Client: The target is a DUF6194 domain-containing protein from Pseudonocardia.

Target sequence: MDIASIRQHIVDTHPGTSVLEAHGDLYFVHDPARDLPPERQLPWATIVTSDAHDTASRLDRPGVFRLNLGLPKALFADLWPDDAEHDPTALDVLVPHPVYGPMHWVAVLNPDTTWPAVRDLLAHAHALAERKYANASRRRDGA

Starting minibinder: MSRKEELFQGLIDFLEEEFGDPSPEAQKALKKFADGEITIEDVSNDEEALEFVMRFNFVWRAIQQ

Predicted starting complex, target first:
Amino acid sequence: MDIASIRQHIVDTHPGTSVLEAHGDLYFVHDPARDLPPERQLPWATIVTSDAHDTASRLDRPGVFRLNLGLPKALFADLWPDDAEHDPTALDVLVPHPVYGPMHWVAVLNPDTTWPAVRDLLAHAHALAERKYANASRRRDGA
Amino acid sequence: MSRKEELFQGLIDFLEEEFGDPSPEAQKALKKFADGEITIEDVSNDEEALEFVMRFNFVWRAIQQ
Repeated sequence: MDIASIRQHIVDTHPGTSVLEAHGDLYFVHDPARDLPPERQLPWATIVTSDAHDTASRLDRPGVFRLNLGLPKALFADLWPDDAEHDPTALDVLVPHPVYGPMHWVAVLNPDTTWPAVRDLLAHAHALAERKYANASRRRDGA
Repeated sequence: MSRKEELFQGLIDFLEEEFGDPSPEAQKALKKFADGEITIEDVSNDEEALEFVMRFNFVWRAIQQ
């Protein structure tokens, strides 16, 4: 799967998703009313193409990119029930996010054989973003 | 107030809503991170600090465009 195909899948199959592009990176934000202030625009998935934020994945290699997504805690725990070591530089391997793993984020470089599994995880990440959005809206309406 | 200061305050307000008030010590460290004085390794590995860092990096880079 290339970046353009992944972007198209994410936008076409996950309602309310906005795409922001900055410095060659893509950020997928659940904002169905398109009115969130900047501090509330947390992406639920990202595609990064350089080592600008972290160097854990060696994104300086030509054509290498990292797809990142945030999962529910229970689902994240099911993927890695023990403390095995992970190689965040390996292509087509689902790993805990090398920086945001404690936040239940996962990462995959250039998904290929892993894409069907990653696609299913993207649906879970989007559902989590929808729940967070709904919860935040109820809090604001309590005025 | 600058755009950066507005973003910082908005993110602190968000953290209060999600996690409860961050301690004064945590807020001071997050401000140093936002100002570029320290890196993520110096902030903390706790969930609240990482949430701030992730959101700040996303929003500040996007706003800089």

Consultant: Every structure and outcome here is computed, not measured.

Client: The first step is L50F. My colleague expects it to bind more poorly than the starting design. Do the predictions agree?

Consultant: Yes, predicted binding is weaker. Leu50, in the binder's third helix, rests against the target's Met103, while the phenylalanine variant has no reliably modelled placement. The larger ring may be hard to accommodate in this version of the binder, but that is a guess. The start remains the working design.

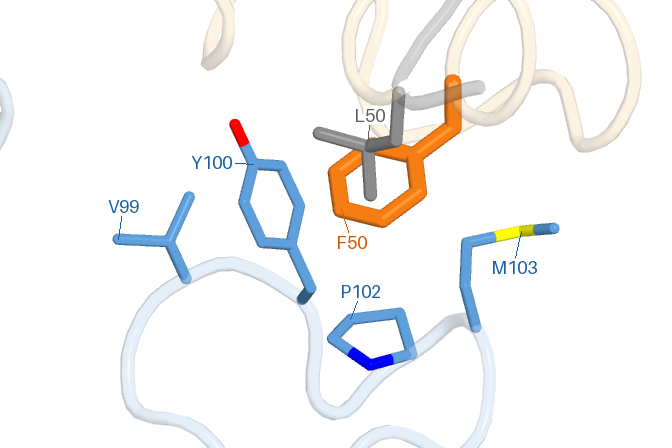
L50F beside target Val99, Tyr100, Pro102 and Met103, with the old side chain gray, the new one orange and the target's residues blue. In every panel, a dashed line is a polar contact in that particular model; only those that persist from model to model count as bonds in the text.

Client: Is E51I likely to strengthen binding?

Consultant: No, it is predicted to weaken it. The binder's Glu51 also lies against target Met103. Isoleucine might seem a natural partner for methionine, but the modelled complex becomes too uncertain for contacts to explain the loss. Glu51 stays.

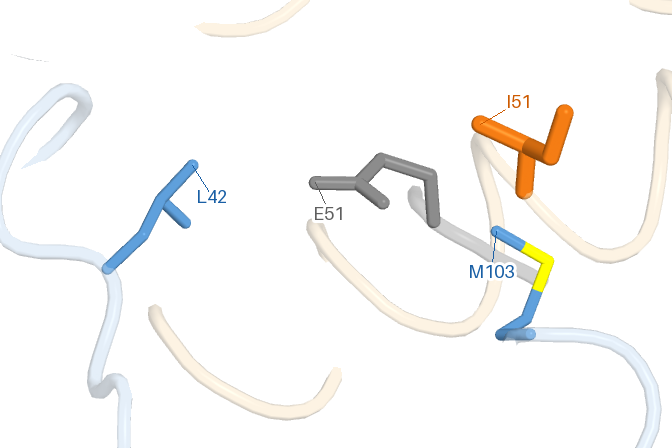
E51I with target Leu42 and Met103.

Client: What's the verdict on F58M/I63H/Q65N?

Consultant: Favorable: stronger predicted binding. Binder Phe58 meets target Pro43, whereas the flexible Met58 also reaches Tyr100 and Trp105. Binder Ile63 only grazes target Pro38, while His63 settles against Leu20, Pro38 and Gln41 and hydrogen-bonds to Gln41. At the binder's tip, Asn65 gives up Gln65's contacts with target Ala22 and the Glu21 backbone, and just brushes His23.

Contacts shift elsewhere too, including a lost salt bridge between binder Glu18 and target Arg139. The broader packing at 58 and 63 plausibly outweighs the losses, though no mutation can be credited alone. All three enter the working design.

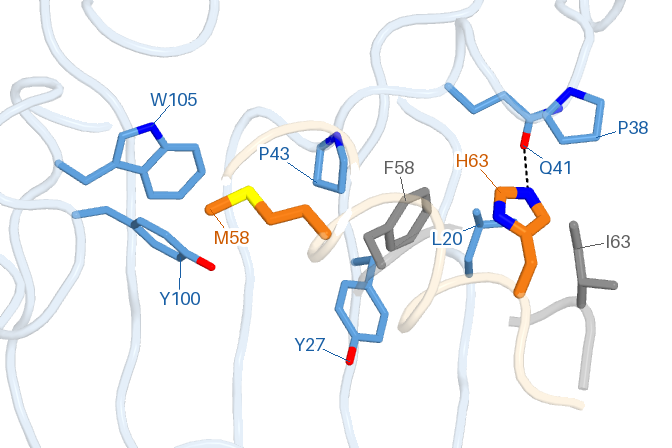
F58M/I63H among target Leu20, Tyr27, Pro38, Gln41, Pro43, Tyr100 and Trp105.

Client: Is L11I/E18D expected to bind more poorly than the working design, as my colleague thinks?

Consultant: No, predicted binding is comparable. In the binder's first helix, Ile11 sits more firmly against target Glu39 than leucine does. Binder Asp18 keeps a backbone hydrogen bond to target Arg139 and adds salt bridges to Arg40 and Arg139. These extra contacts bring no clear benefit, so neither mutation is kept.

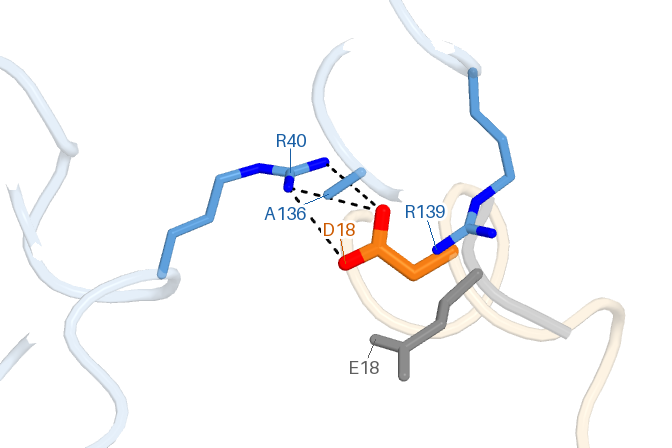
E18D near target Arg40, Ala136 and Arg139.

Client: Is G10A likely to improve binding?

Consultant: Yes, that is the prediction. Binder Gly10 hardly reaches target Glu39, and alanine supplies a methyl group that rests on it. Alanine also favors a helix more than glycine does, which may steady the first helix. Binder Glu18 regains its salt bridge with target Arg139, and binder Asn65 gains a backbone hydrogen bond to target His23. Ala10 is carried forward.

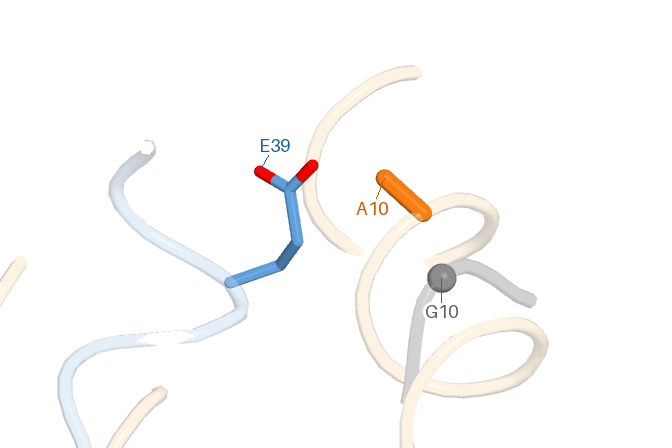
G10A next to target Glu39.

Client: What's the binding verdict on F8L?

Consultant: Favorable: modelled binding is stronger. Neither side chain at binder position 8 keeps a steady contact with the target, and Asn65's new hydrogen bond disappears, so the contacts don't explain the gain. Leucine may suit the binder's own fold better. Leu8 joins the working design.

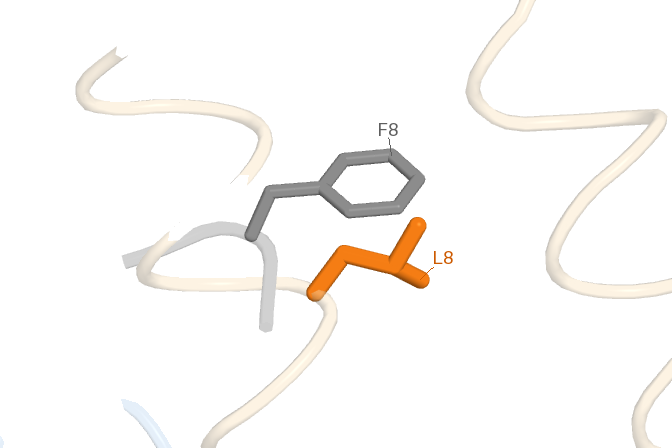
F8L, with no target residue close enough to draw.

Client: My colleague thinks E51W weakens binding. What is your opinion?

Consultant: The prediction sides with your colleague. Tryptophan leans on target Met103 as glutamate does, so its bulk finds no new partner. A close approach of like charges, binder Arg55 and target Lys132, goes away, yet the design still fares worse. Since isoleucine also loses here, the position may prefer a polar or acidic side chain. Glu51 remains.

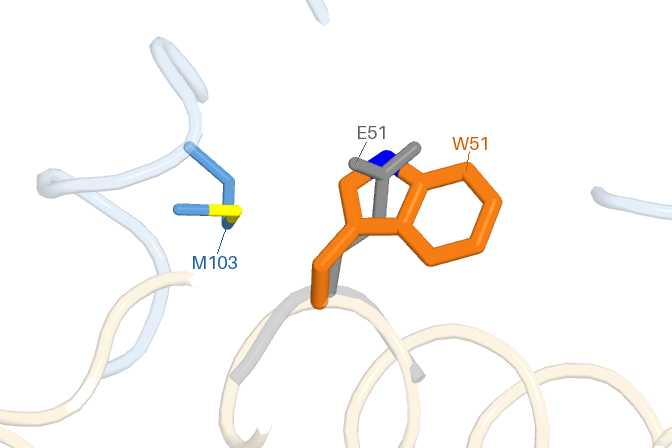
E51W beside target Met103.

Client: Is Q64W likely to strengthen binding?

Consultant: No, predicted binding is far weaker. Gln64, in the binder's closing loop, lightly touches target Ala22 and His23, and tryptophan only skims His23. Elsewhere, binder Met58 loses target Leu42 while binder Phe14 picks it up, among other shifts. The bulky ring may push the binder into a less favorable seating. The working design keeps Gln64.

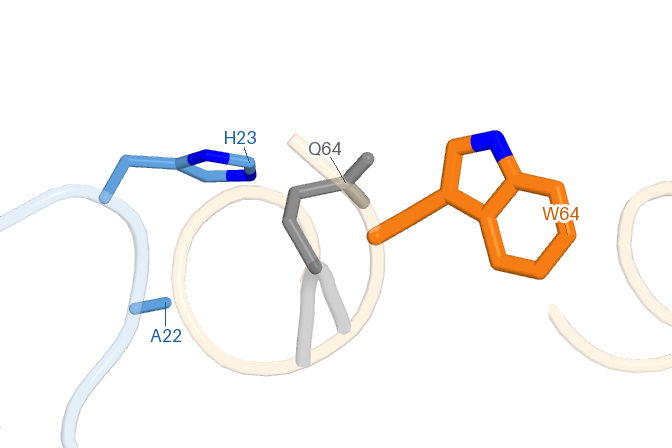
Q64W with target Ala22 and His23.

Client: What's the verdict on F14W/E18D/Q64T?

Consultant: Unfavorable: weaker computed binding. Binder Trp14 lies against target Glu39 and Arg40 as Phe14 does, and binder Asp18 preserves the salt bridge to target Arg139. Binder Thr64 adds a backbone hydrogen bond to target His23, while binder Leu11 loses target Glu39. These modest changes single out no culprit, and all three mutations are dropped.

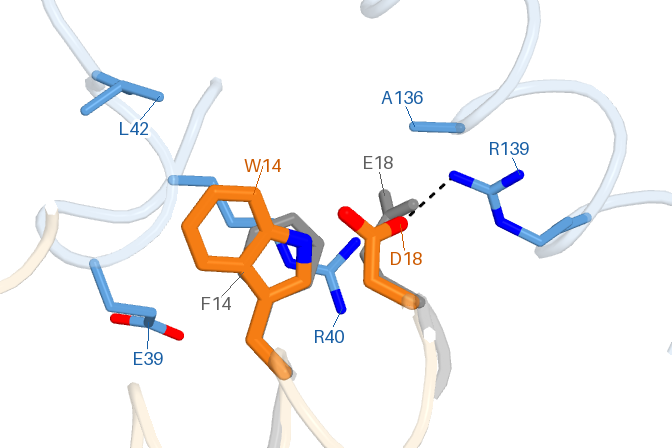
F14W/E18D with target Glu39, Arg40, Leu42, Ala136 and Arg139.

Client: Does L11V bind more poorly, as my colleague expects?

Consultant: No, it is predicted to bind about as well. Both leucine and the smaller valine at binder position 11 rest against target Glu39. Together with the earlier step containing isoleucine, this suggests some tolerance among branched hydrophobic side chains. Leu11 stays.

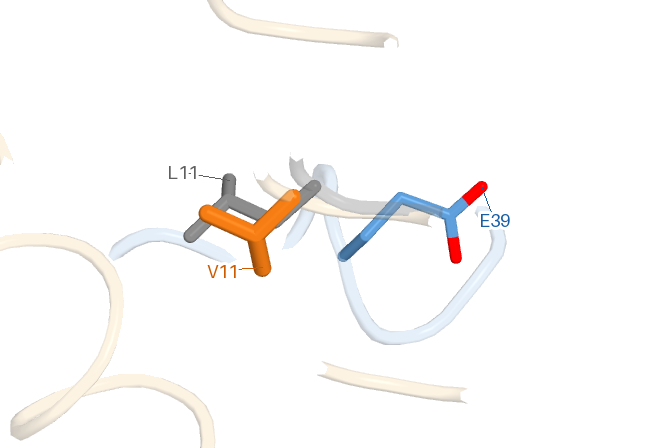
L11V beside target Glu39.

Client: Is E17R likely to tighten binding?

Consultant: No, it is expected to loosen it. Binder Glu17 forms a salt bridge with target Arg40, and arginine replaces that attraction with two neighboring positive charges. That probably explains the loss, despite an added contact between binder Val59 and target Leu42. Glu17 is retained.

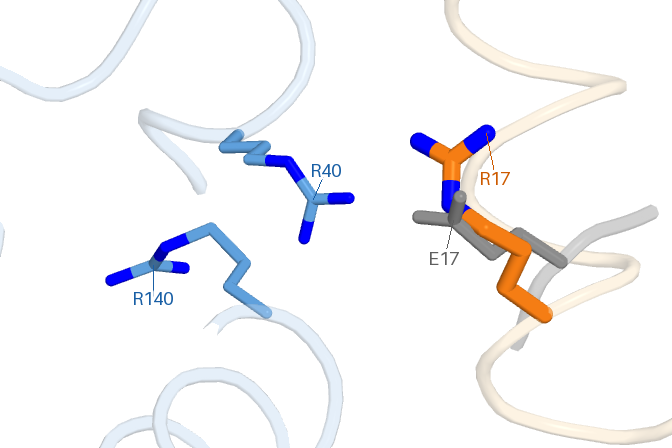
E17R near target Arg40 and Arg140.

Client: What's the binding verdict on A10S?

Consultant: Indifferent: no real predicted change. Serine at binder position 10 meets target Glu39 just as alanine does, and its hydroxyl gains no new interaction. A small side chain that extends beyond glycine seems sufficient. The working design keeps Ala10.

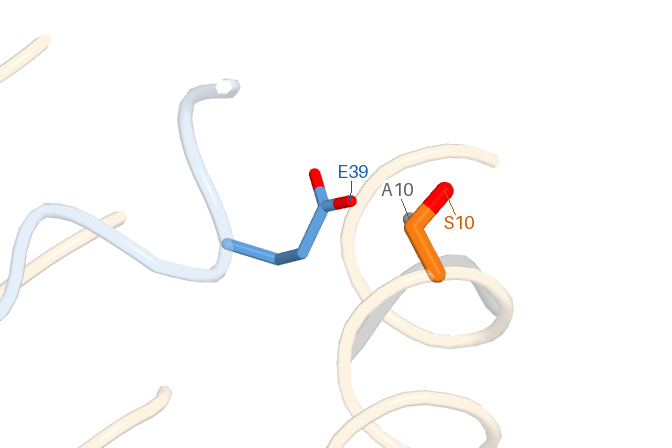
A10S next to target Glu39.

Client: My colleague expects poorer binding from R61N. Is that so?

Consultant: No, modelled binding is comparable. Binder Arg61 lies against target Tyr27 and His53 and hydrogen-bonds to His53. The shorter, neutral asparagine does all of that too, so arginine's length and charge appear dispensable. With nothing gained, the working design is unchanged.

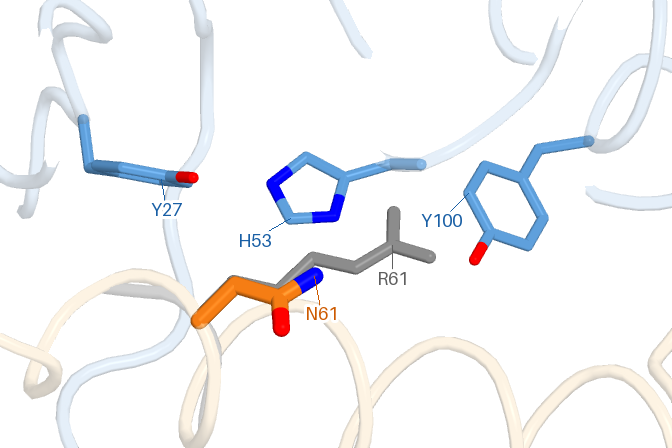
R61N with target Tyr27, His53 and Tyr100.

Client: Is H63L likely to strengthen binding?

Consultant: No, predicted binding falls sharply. Binder His63 fits against target Leu20, Pro38 and Gln41, with a hydrogen bond to Gln41, whereas the leucine variant cannot be placed with any certainty. Leucine lacks both the flat ring and the hydrogen-bonding nitrogens, as does the original isoleucine, which makes little contact here. This patch seems to need more than hydrophobic bulk, and His63 stays.

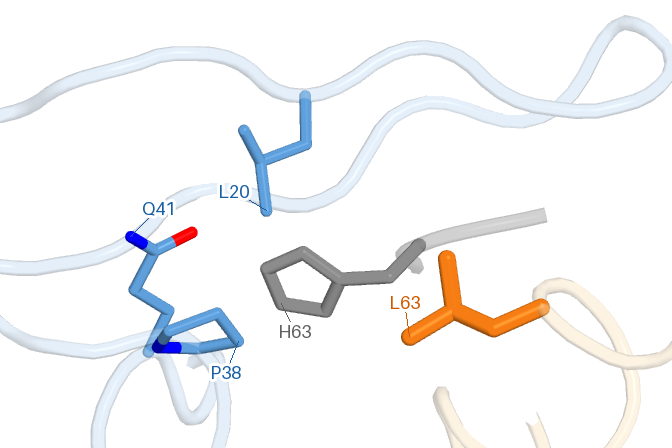
H63L among target Leu20, Pro38 and Gln41.

Client: What's the verdict on E18R?

Consultant: Unfavorable: binding is predicted to weaken. Binder Glu18 pairs with target Arg139, and the mutation puts a positive charge beside that arginine instead. Aspartate preserves the salt bridge in both earlier combinations, so charge reversal is the likely trouble in this step. Glu18 is retained.

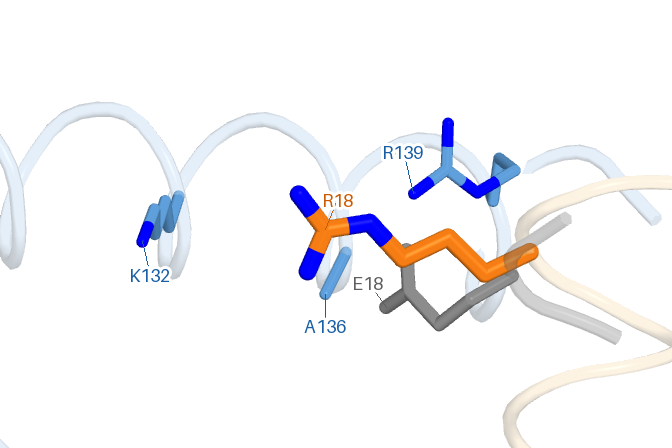
E18R near target Lys132, Ala136 and Arg139.

Client: My colleague thinks L50F/R61S binds more poorly than the working design. Is that the prediction?

Consultant: No, it is predicted to bind more strongly. Binder Phe50 covers target Pro102 and Met103, as Leu50 does by now. Binder Ser61 keeps target Tyr27 but lets go of His53, and binder Met54 loses target Trp105. The contacts don't account for the gain.

L50F alone fares worse in the starting design, so its effect may depend on Ser61 or on the mutations adopted since. Serine could also supply the benefit itself. Both are carried forward, with neither credited alone.

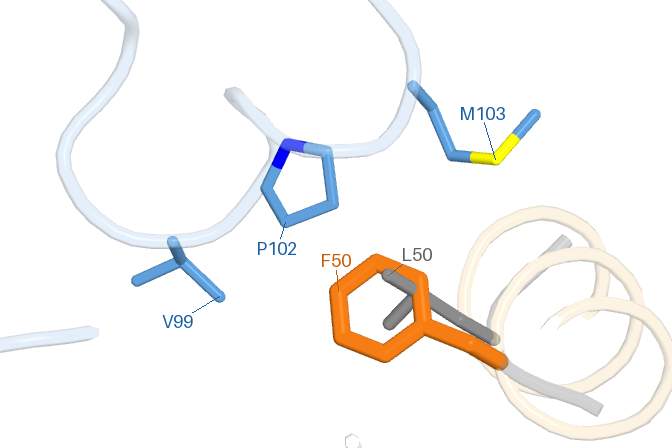
L50F beside target Val99, Pro102 and Met103.

Client: Is P22V likely to improve binding?

Consultant: Yes, computed binding improves. Position 22 lies in a binder loop, where neither proline nor valine makes lasting contact with the target. Removing proline's backbone constraint might let the helices settle better, but the interface offers no direct explanation. Val22 joins the working design.

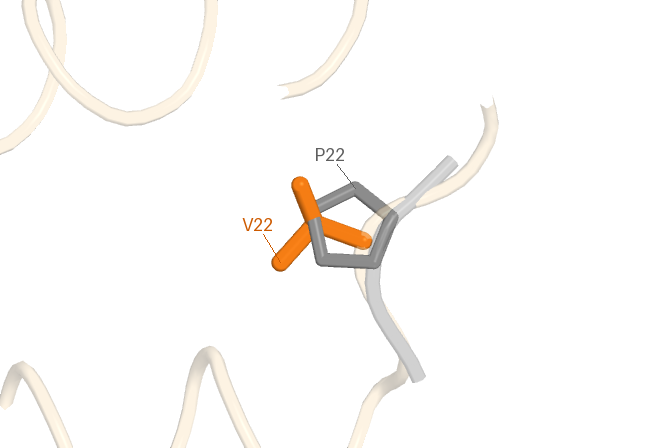
P22V, with no target residue near enough to show.

Client: What's the binding verdict on L7E?

Consultant: Unfavorable: much weaker predicted binding. Leu7, in the binder's first helix, nestles against target Pro38 and Glu39, while glutamate holds on to neither. Lost hydrophobic packing and repulsion from Glu39 could both contribute. Leu7 stays.

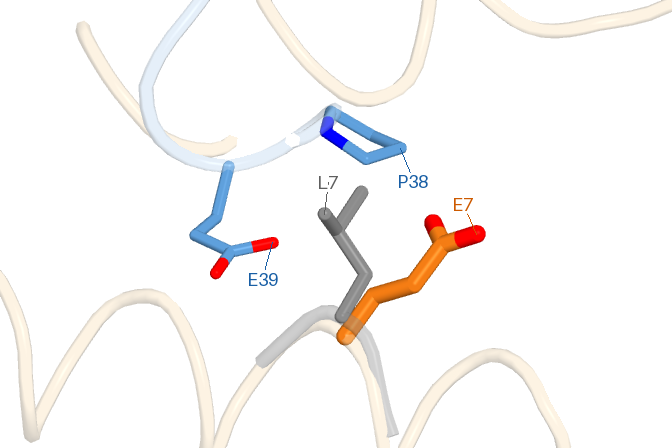
L7E with target Pro38 and Glu39.

Client: Which design comes out best overall?

Consultant: The one carrying F8L/G10A/P22V/L50F/F58M/R61S/I63H/Q65N. It is predicted to bind far better than the start, with a confidently modelled interface.

Final sequence: MSRKEELLQALIDFLEEEFGDVSPEAQKALKKFADGEITIEDVSNDEEAFEFVMRFNMVWSAHQN

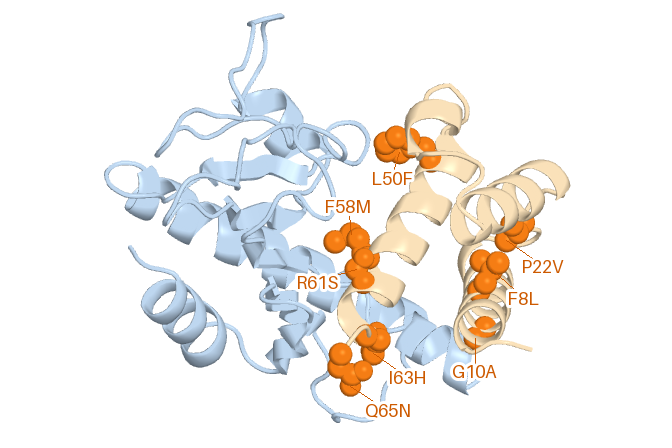
The whole final complex, with the target pale blue, the binder pale orange and the side chains that differ from the start as orange spheres.

Client: What does this target want from a binder?

Consultant: The predictions favor two helices with different jobs. On the first, hydrophobic Leu7 and a small residue at 10, alanine or serine, cover the target's Pro38 and Glu39, while binder Phe14 rests on target Arg40. Glutamate is favored over arginine at binder positions 17 and 18, near target Arg40 and Arg139, although only Glu17's salt bridge appears in the final model.

The third helix supplies broad packing. Binder Phe50, Met54, Met58 and Val59 spread across target Leu42, Pro43, Tyr100, Pro102, Met103 and Trp105. Binder Asn57 hydrogen-bonds to target Tyr100, and binder His63 combines ring packing with a hydrogen bond to target Gln41. Binder position 61 accepts smaller polar residues against target Tyr27. Away from the interface, the binder does better with Leu8 and Val22.

The predictions disfavor glutamate at binder position 7, arginine at 17 or 18, isoleucine or tryptophan at 51, leucine at 63 and tryptophan at 64. Extra contacts alone do not guarantee a better design, and a mutation that loses in one background can belong to a better design in another.